Scientist: An asparagine at this site hydrogen-bonds to both helices of our 64-residue minibinder. It belongs to the target, a Pseudomonas antitoxin Xre/MbcA/ParS-like toxin-binding domain-containing protein.

The target reads: MPSAKVPRLTGLKKLEGKPLELLLRGQDTGDDPMLILRCTSEGFELLDVVNMIATSELYQQGEMVKRITGKSVRTVRRLLKEGASVRLDTPQSVIAYQYAAALELAIEVFGRQAKAESWLEQRATYFYGYVPLDLVGHALGFRMVEEYLNQIKYGVYQ

The starting binder reads: QFYEQADGVLDLFLKELEKLEEEGGEGEEDDDDDEEEDEKFLMSYFKYFRKTMKELEEEEEAAQ

Computed backbone of the complex, before any changes:
């Protein structure tokens, strides 16, 4: 029996809007900061990171695969074709987390993935002319982007 | 569940790619280590992943 007739146009979001949730395989971040620490210490599987990238046209462009995975496109292709079980090291896993988290938060703030991606790739006066996407790969830059997006999300200026 | 099914998409893609190679023969294989070919592989996978996961989501909704 169907459990409920809830699905609507808004119910089509499992791929769109949830890159961090996909990367974490649905594990709940809740208020547990130790979840991300454990995940990045263990290291994300390359396939999980590649699948997160697959949800984002922005992250598929240019050097983004290399920035997010730490591996050249050729290396990623080879490892995927071999069916290799490969985990990113901790520094690279933190970077992958930052990209996934930044995108998911931006989608929440701007309401649509296309708008979020457009914002991430354009120079921003708030960031002194830097492109938010170029800040996300650095821990301090990610913190700046996250803080800005949270200010919008929760209306800190209220 | 939805996230567990994502693990199998690569296997499905590789099987589909194998069928296309059999169907197309060996006519256009020209250069090894072609960076463009590596990018084409990944872009094809990304498109396949999005399509496959959307179809799985639709099938899951229809079955419930």
């Amino acid at each position: 029996m169907p459990s409920a007739k809830v699905p609507r146009l808004t119910g089509l979001k499992k791929l769109e809007g949830k890159p961090l949730e996909l990367l974490l395989r649905g594990q709940d971040t809740g208020d547990d900061p130790m979840l991300i620490l454990r995940c990045t210490s263990e290291g994300f599987e390359l396939l999980d990171v590649v699948n997160m990238i697959a949800t984002s046209e922005l992250y598929q462009q240019g050097e983004m695969v290399k920035r997010i995975t730490g591996k050249s496109v050729r290396t990623v292709r080879r490892l995927l074709k071999e069916g290799a079980s490969v985990r990113l090291d901790t520094p690279q896993s933190v970077i992958a987390y930052q990209y996934a988290a930044a995108l998911e938060l931006a989608i929440e703030v701007f309401g649509r993935q296309a708008k979020a991606e457009s914002w991430l790739e354009q120079r921003a006066t708030y960031f002194y002319g830097y492109v938010p996407l170029d800040l996300v790969g650095h821990a301090l830059g990610f913190r700046m982007v996250e803080e800005y997006l949270n200010q919008i999300k929760y209306g800190v200026y209220q | 569940q939805f996230y567990e099914q994502a693990d199998g998409v690569l296997d499905l893609f590789l099987k589909e790619l194998e069928k296309l190679e059999e169907e197309g023969g060996e006519g256009e294989e020209d250069d090894d280590d072609d960076e463009e070919e590596d990018e084409k592989f990944l872009m094809s996978y990304f498109k396949y992943f999005r399509k496959t996961m959307k179809e799985l989501e639709e099938e899951e909704e229809a079955a419930q």

Colleague: That is target N51, met by the binder's A6 backbone and Y45. All structures and binding outcomes here are computed, not measured. Each variant makes replacements in the working design, our best binder so far.

Scientist: Suppose I say L10F/D38Y/Q64Y impairs recognition of the target. True?

Colleague: True, as predicted. F10 still meets target L47 and L80, but Y38 loses the salt bridge to target R77, and Y64 makes no steady contact. The binder moves, perhaps to accommodate the rings, and Y3 leaves target E21.

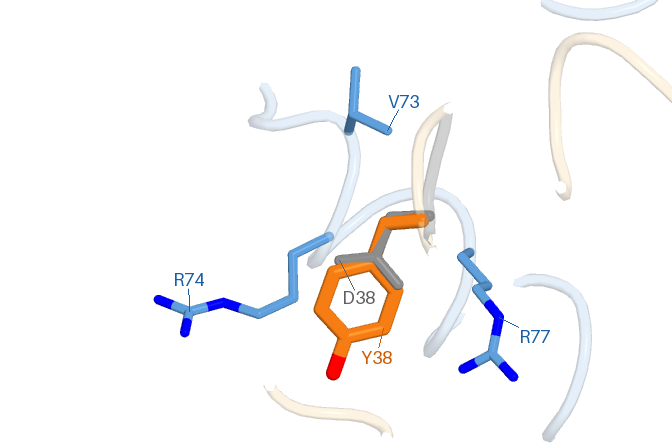
D38Y beside target V73, R74 and R77, with the old side chain gray, the new orange and the target blue. These views use one predicted model apiece and draw its polar contacts as dashes; only those that persist from model to model count as bonds in the text.

Scientist: Would F2Y/Y3N/Y45F compromise the binder's hold?

Colleague: Yes, severely in the prediction. Y2 only grazes the target. Of Y3's partners, target E21, L22, R25 and G26, the smaller N3 keeps just R25. F45 lacks the hydroxyl that bonded to target N51, and the binder repositions.

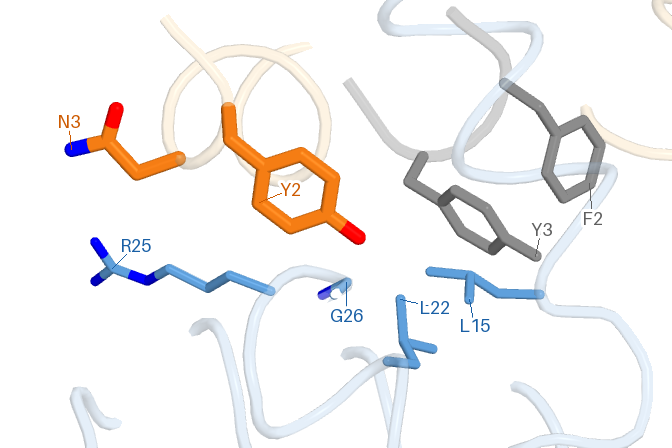
Y3N and F2Y by target L15, L22, R25 and G26, with the old binder overlaid on the new pose.

Scientist: True or false: F46H/R50N/E61S favors binding.

Colleague: False; it is predicted to disfavor it strongly. F46 nestles among target I53, A54, Q60 and V65. Polar H46 bonds to A54's backbone but leaves I53 and V65, probably a poor trade. N50 loses the bond to target Q60, while position 61 stays uninvolved.

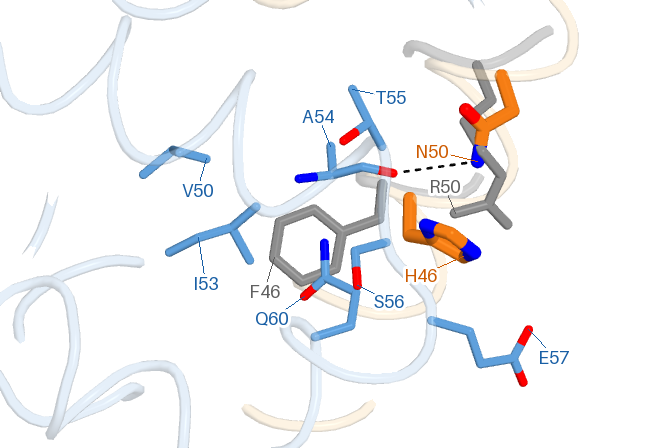
F46H and R50N near target I53, A54 and Q60.

Scientist: Does L10M/G24N/E57L undermine the working design?

Colleague: No, its predicted binding keeps pace. Flexible M10 preserves the hydrophobic contacts with target L47 and L80, and N24 makes none. Binder E57 lay against target L12 and K14, whereas L57 skims K14 and L15.

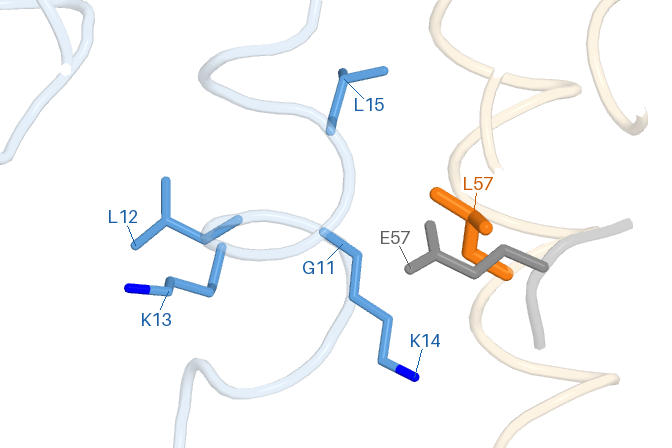
E57L beside target L12, K14 and L15.

Scientist: Does L10I/F49Q/Q64F retain less affinity?

Colleague: Far less is predicted, with no reliable placement on the target. Glutamine replaces a ring that covered target L15, L22, N51 and A54, plausibly costing hydrophobic burial. Branched I10 may also fit poorly; position 64 had no steady partner.

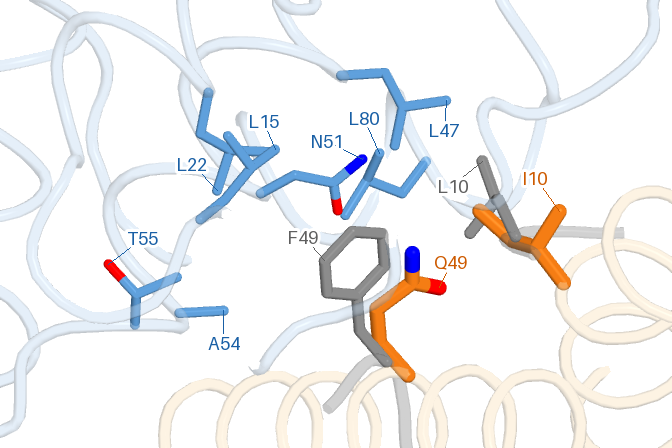
F49Q and L10I near target L15, L22, L47, N51, A54 and L80.

Scientist: Does D34E/D38S/E57L strengthen or weaken the complex?

Colleague: It is predicted to strengthen it, and becomes the working design. The longer E34 reaches target R74. Small S38 stays against target V73, R74 and R77 without the salt bridge, so that bridge looks dispensable. L57 meets target L12 and K13. No replacement earns the credit alone.

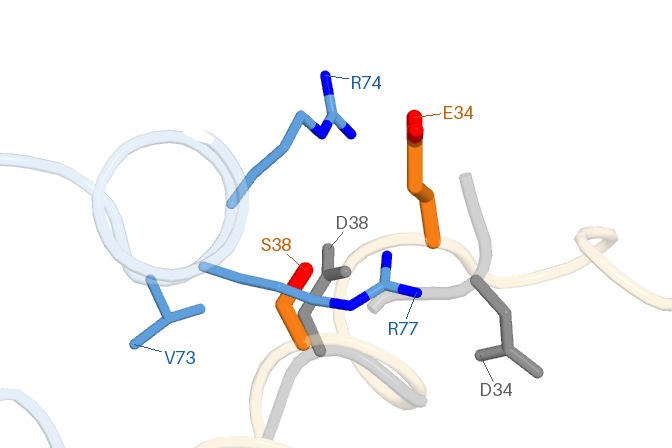
D38S and D34E beside target V73, R74 and R77.

Scientist: Say Q5A/E34D/E37A impairs recognition. True?

Colleague: Not true; predicted recognition stays steady, and we keep the working design. A5 gives up a faint touch on target L12, D34 hardly reaches target R74, and A37 loses a salt bridge to target R77. None seems essential.

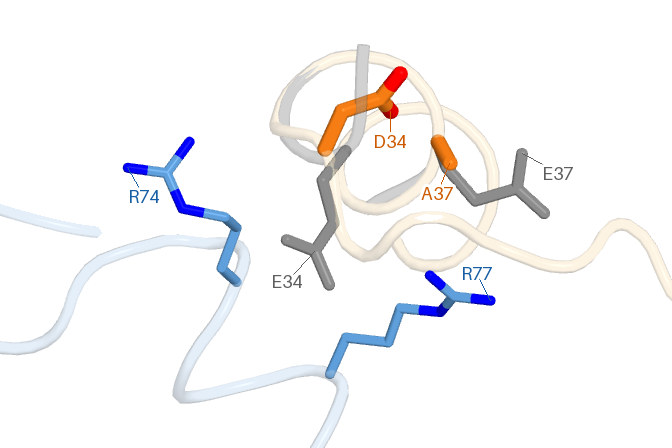
E34D and E37A beside target R74 and R77.

Scientist: Is E4Y/E21Y/E60L likely to loosen the hold?

Colleague: Yes, drastically in the prediction, which finds no dependable bound arrangement. Binder E60 rested on target L12, binder E21 brushed target K81, and E4 had no steady partner. Such sparse contacts don't explain the loss.

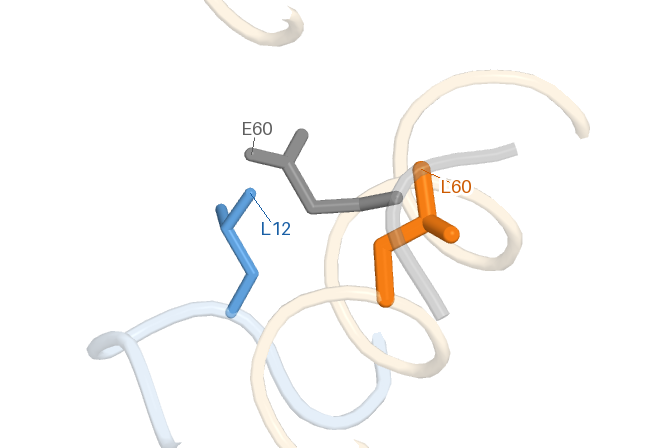
E60L near target L12, overlaid on the earlier pose.

Scientist: True or false: F46Y/M53L/E60Y helps binding.

Colleague: False; predicted binding falls sharply, and the placement is uncertain. Y46 adds a hydroxyl that the largely hydrophobic patch at target I53, A54 and V65 may not accommodate. But the residues touching target L15 and L12 change too.

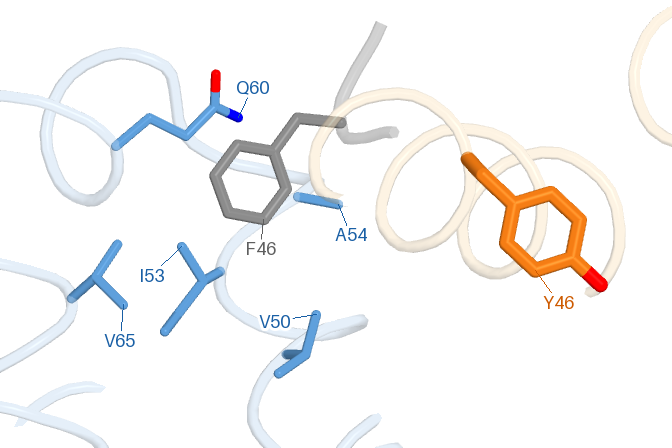
F46Y among target I53, A54, Q60 and V65, overlaid on the earlier pose.

Scientist: Does L14Q/E21R/F46V undercut what already works?

Colleague: Yes, heavily by prediction, leaving no credible docking. Valine may underfill F46's patch. Binder L14 and E21 both neighbored target K81, so Q14 could weaken nonpolar contact there while R21 introduces repulsion.

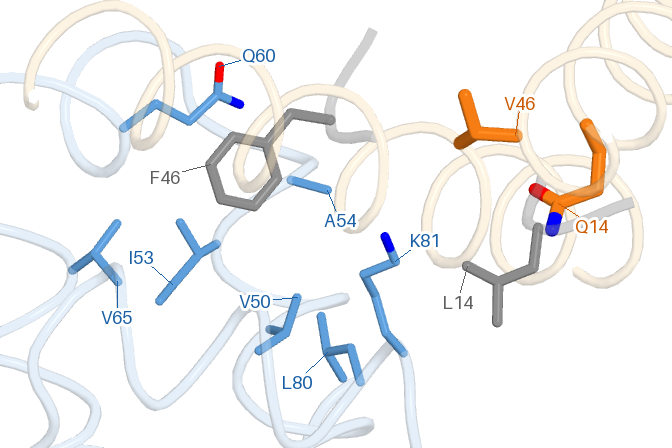
F46V and L14Q near target I53, A54, V65 and K81, overlaid on the earlier pose.

Scientist: Does D7R/G24E/E37L keep less affinity?

Colleague: No, it is predicted to hold more, and becomes the working design. D7 paired with target R25 but sat near negative target D48. R7 forms salt bridges with target E45 and D48 and lies along L47, plausibly outweighing repulsion from R25. Binder Y3 also gains a hydrogen bond to D48. L37 leans on target R77 without a salt bridge, and E24 has no steady partner. Their contributions aren't separated.

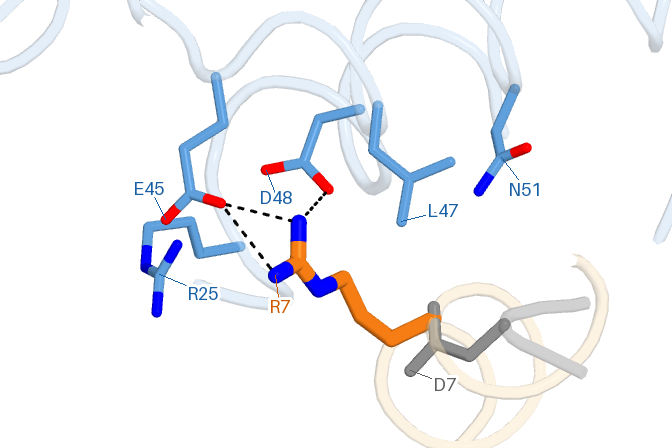
D7R among target R25, E45, L47 and D48.

Scientist: Is the complex stronger or weaker with Q5A/L10M/E35D?

Colleague: Neither, as modelled, so the working design stands. M10 keeps target L47 and L80, D35 preserves the salt bridge to target R74, and position 5 stays unengaged. Some peripheral contacts lapse without evident cost.

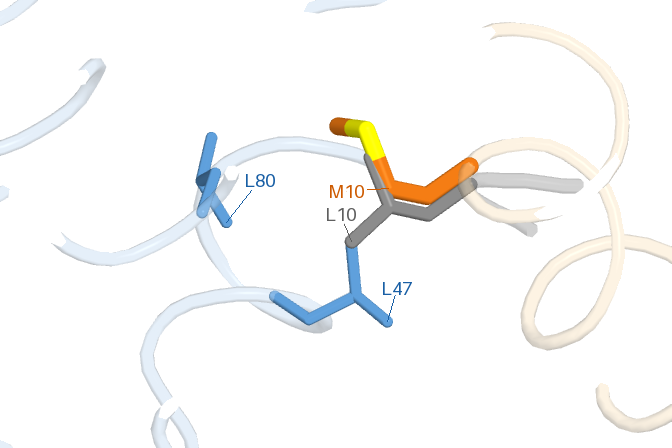
L10M beside target L47 and L80.

Scientist: My claim is that E21P/F49T/Q64F impairs recognition. True?

Colleague: True, greatly in the prediction, with no trustworthy pose. Threonine removes the ring against target N51 and A54, and proline could disrupt the binder's first helix. Position 64 had no contact to lose.

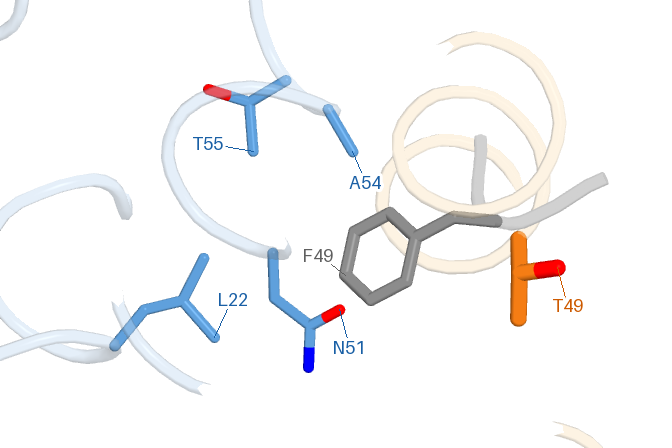
F49T near target N51 and A54, overlaid on the earlier pose.

Scientist: Would L10M/E35D/T52K compromise the hold?

Colleague: Unlikely; the predicted hold is about the same, and we carry nothing forward. M10 and D35 again preserve their predecessors' contacts, and neither threonine nor lysine at 52 engages the target.

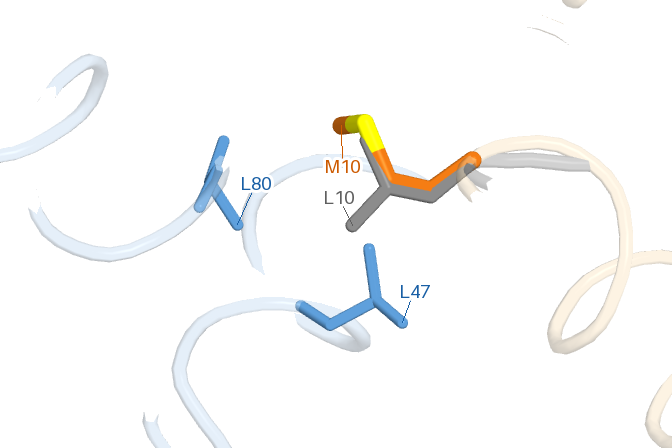
L10M with target L47 and L80.

Scientist: True or false: L37N/S38A/F49L favors binding.

Colleague: False; it is expected to disfavor it greatly. A38 keeps serine's partners, but N37 scarcely reaches target R77, and L49 keeps target N51 while losing A54. The binder settles differently, suggesting those lost contacts help seat it.

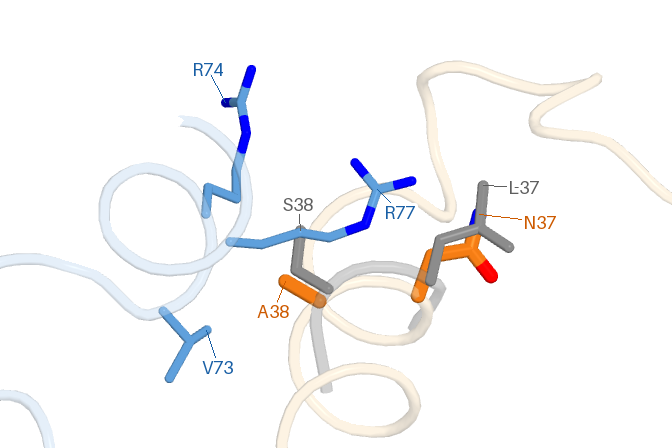
S38A and L37N beside target V73, R74 and R77.

Scientist: Does F46P/L57K/A62S undermine the working design?

Colleague: Yes, the predicted loss is large and the docking unresolved. Proline removes F46's ring and may kink the second helix. K57 puts positive charge where leucine met target G11, K14 and L15. A62 had no steady contact.

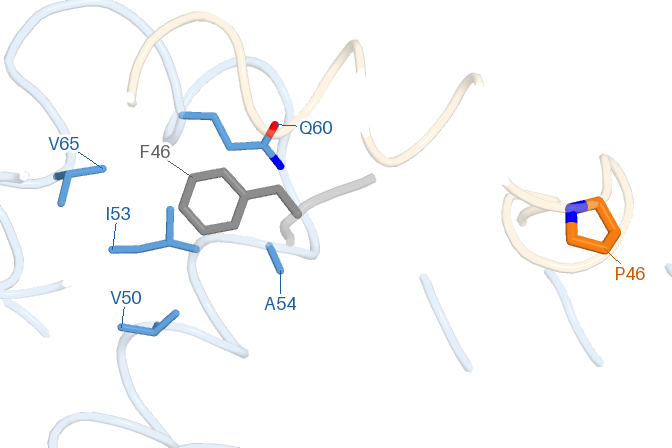
F46P among target I53, A54, Q60 and V65, overlaid on the earlier pose.

Scientist: Does L10I/S38R/M43F retain less affinity?

Colleague: Much less is predicted, without a convincing pose. Bulky, positive R38 could crowd and repel target R74 and R77. I10 and F43 also reshape side chains that met target L47, L80 and Q60, so the cause is uncertain.

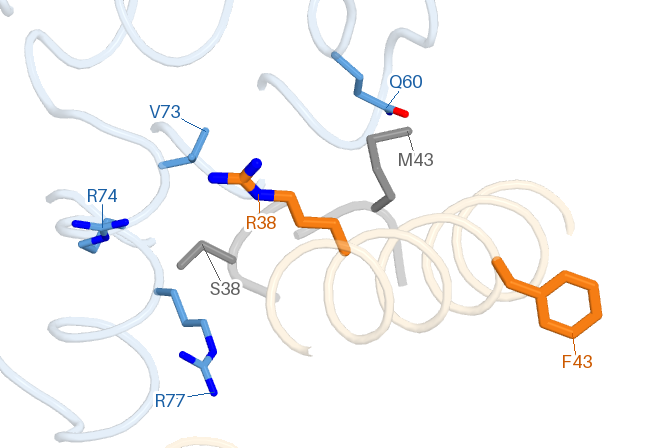
S38R and M43F near target Q60, V73, R74 and R77, overlaid on the earlier pose.

Scientist: Which design comes out best, and what does this target want?

Colleague: The best predicted binder carries D7R/G24E/D34E/E37L/D38S/E57L, and its modelled interface is confident.

Its sequence is: QFYEQARGVLDLFLKELEKLEEEEGEGEEDDDDEEELSEKFLMSYFKYFRKTMKELLEEEEAAQ

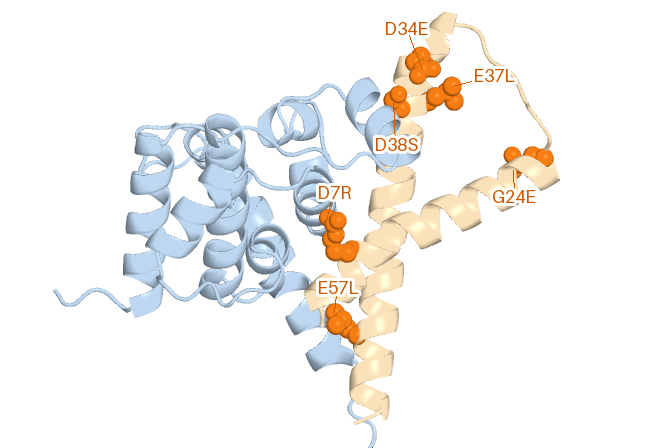
The final complex, with the target pale blue, the binder pale orange and changed side chains as orange spheres.

Colleague: The predictions favor an aromatic core on the binder: F46 against target I53, A54 and V65, F49 over N51 and A54, Y45 bonding to N51, and F2 and Y3 around L22. Binder F41 and L42 cover target V73, V76, R77 and L80, though neither is varied.

They also favor arginine at binder position 7 facing target E45 and D48, leucine or methionine at 10, and a small residue at 38. Near target R74, either acid serves at 35, while leucine at 37 can rest on R77.

They argue against replacing F46 or F49, bulk at 38, phenylalanine or isoleucine at 10, helical prolines, and positive charge beside the target's arginines and lysines without an acidic partner. Every variant combines replacements, so these preferences remain inferences.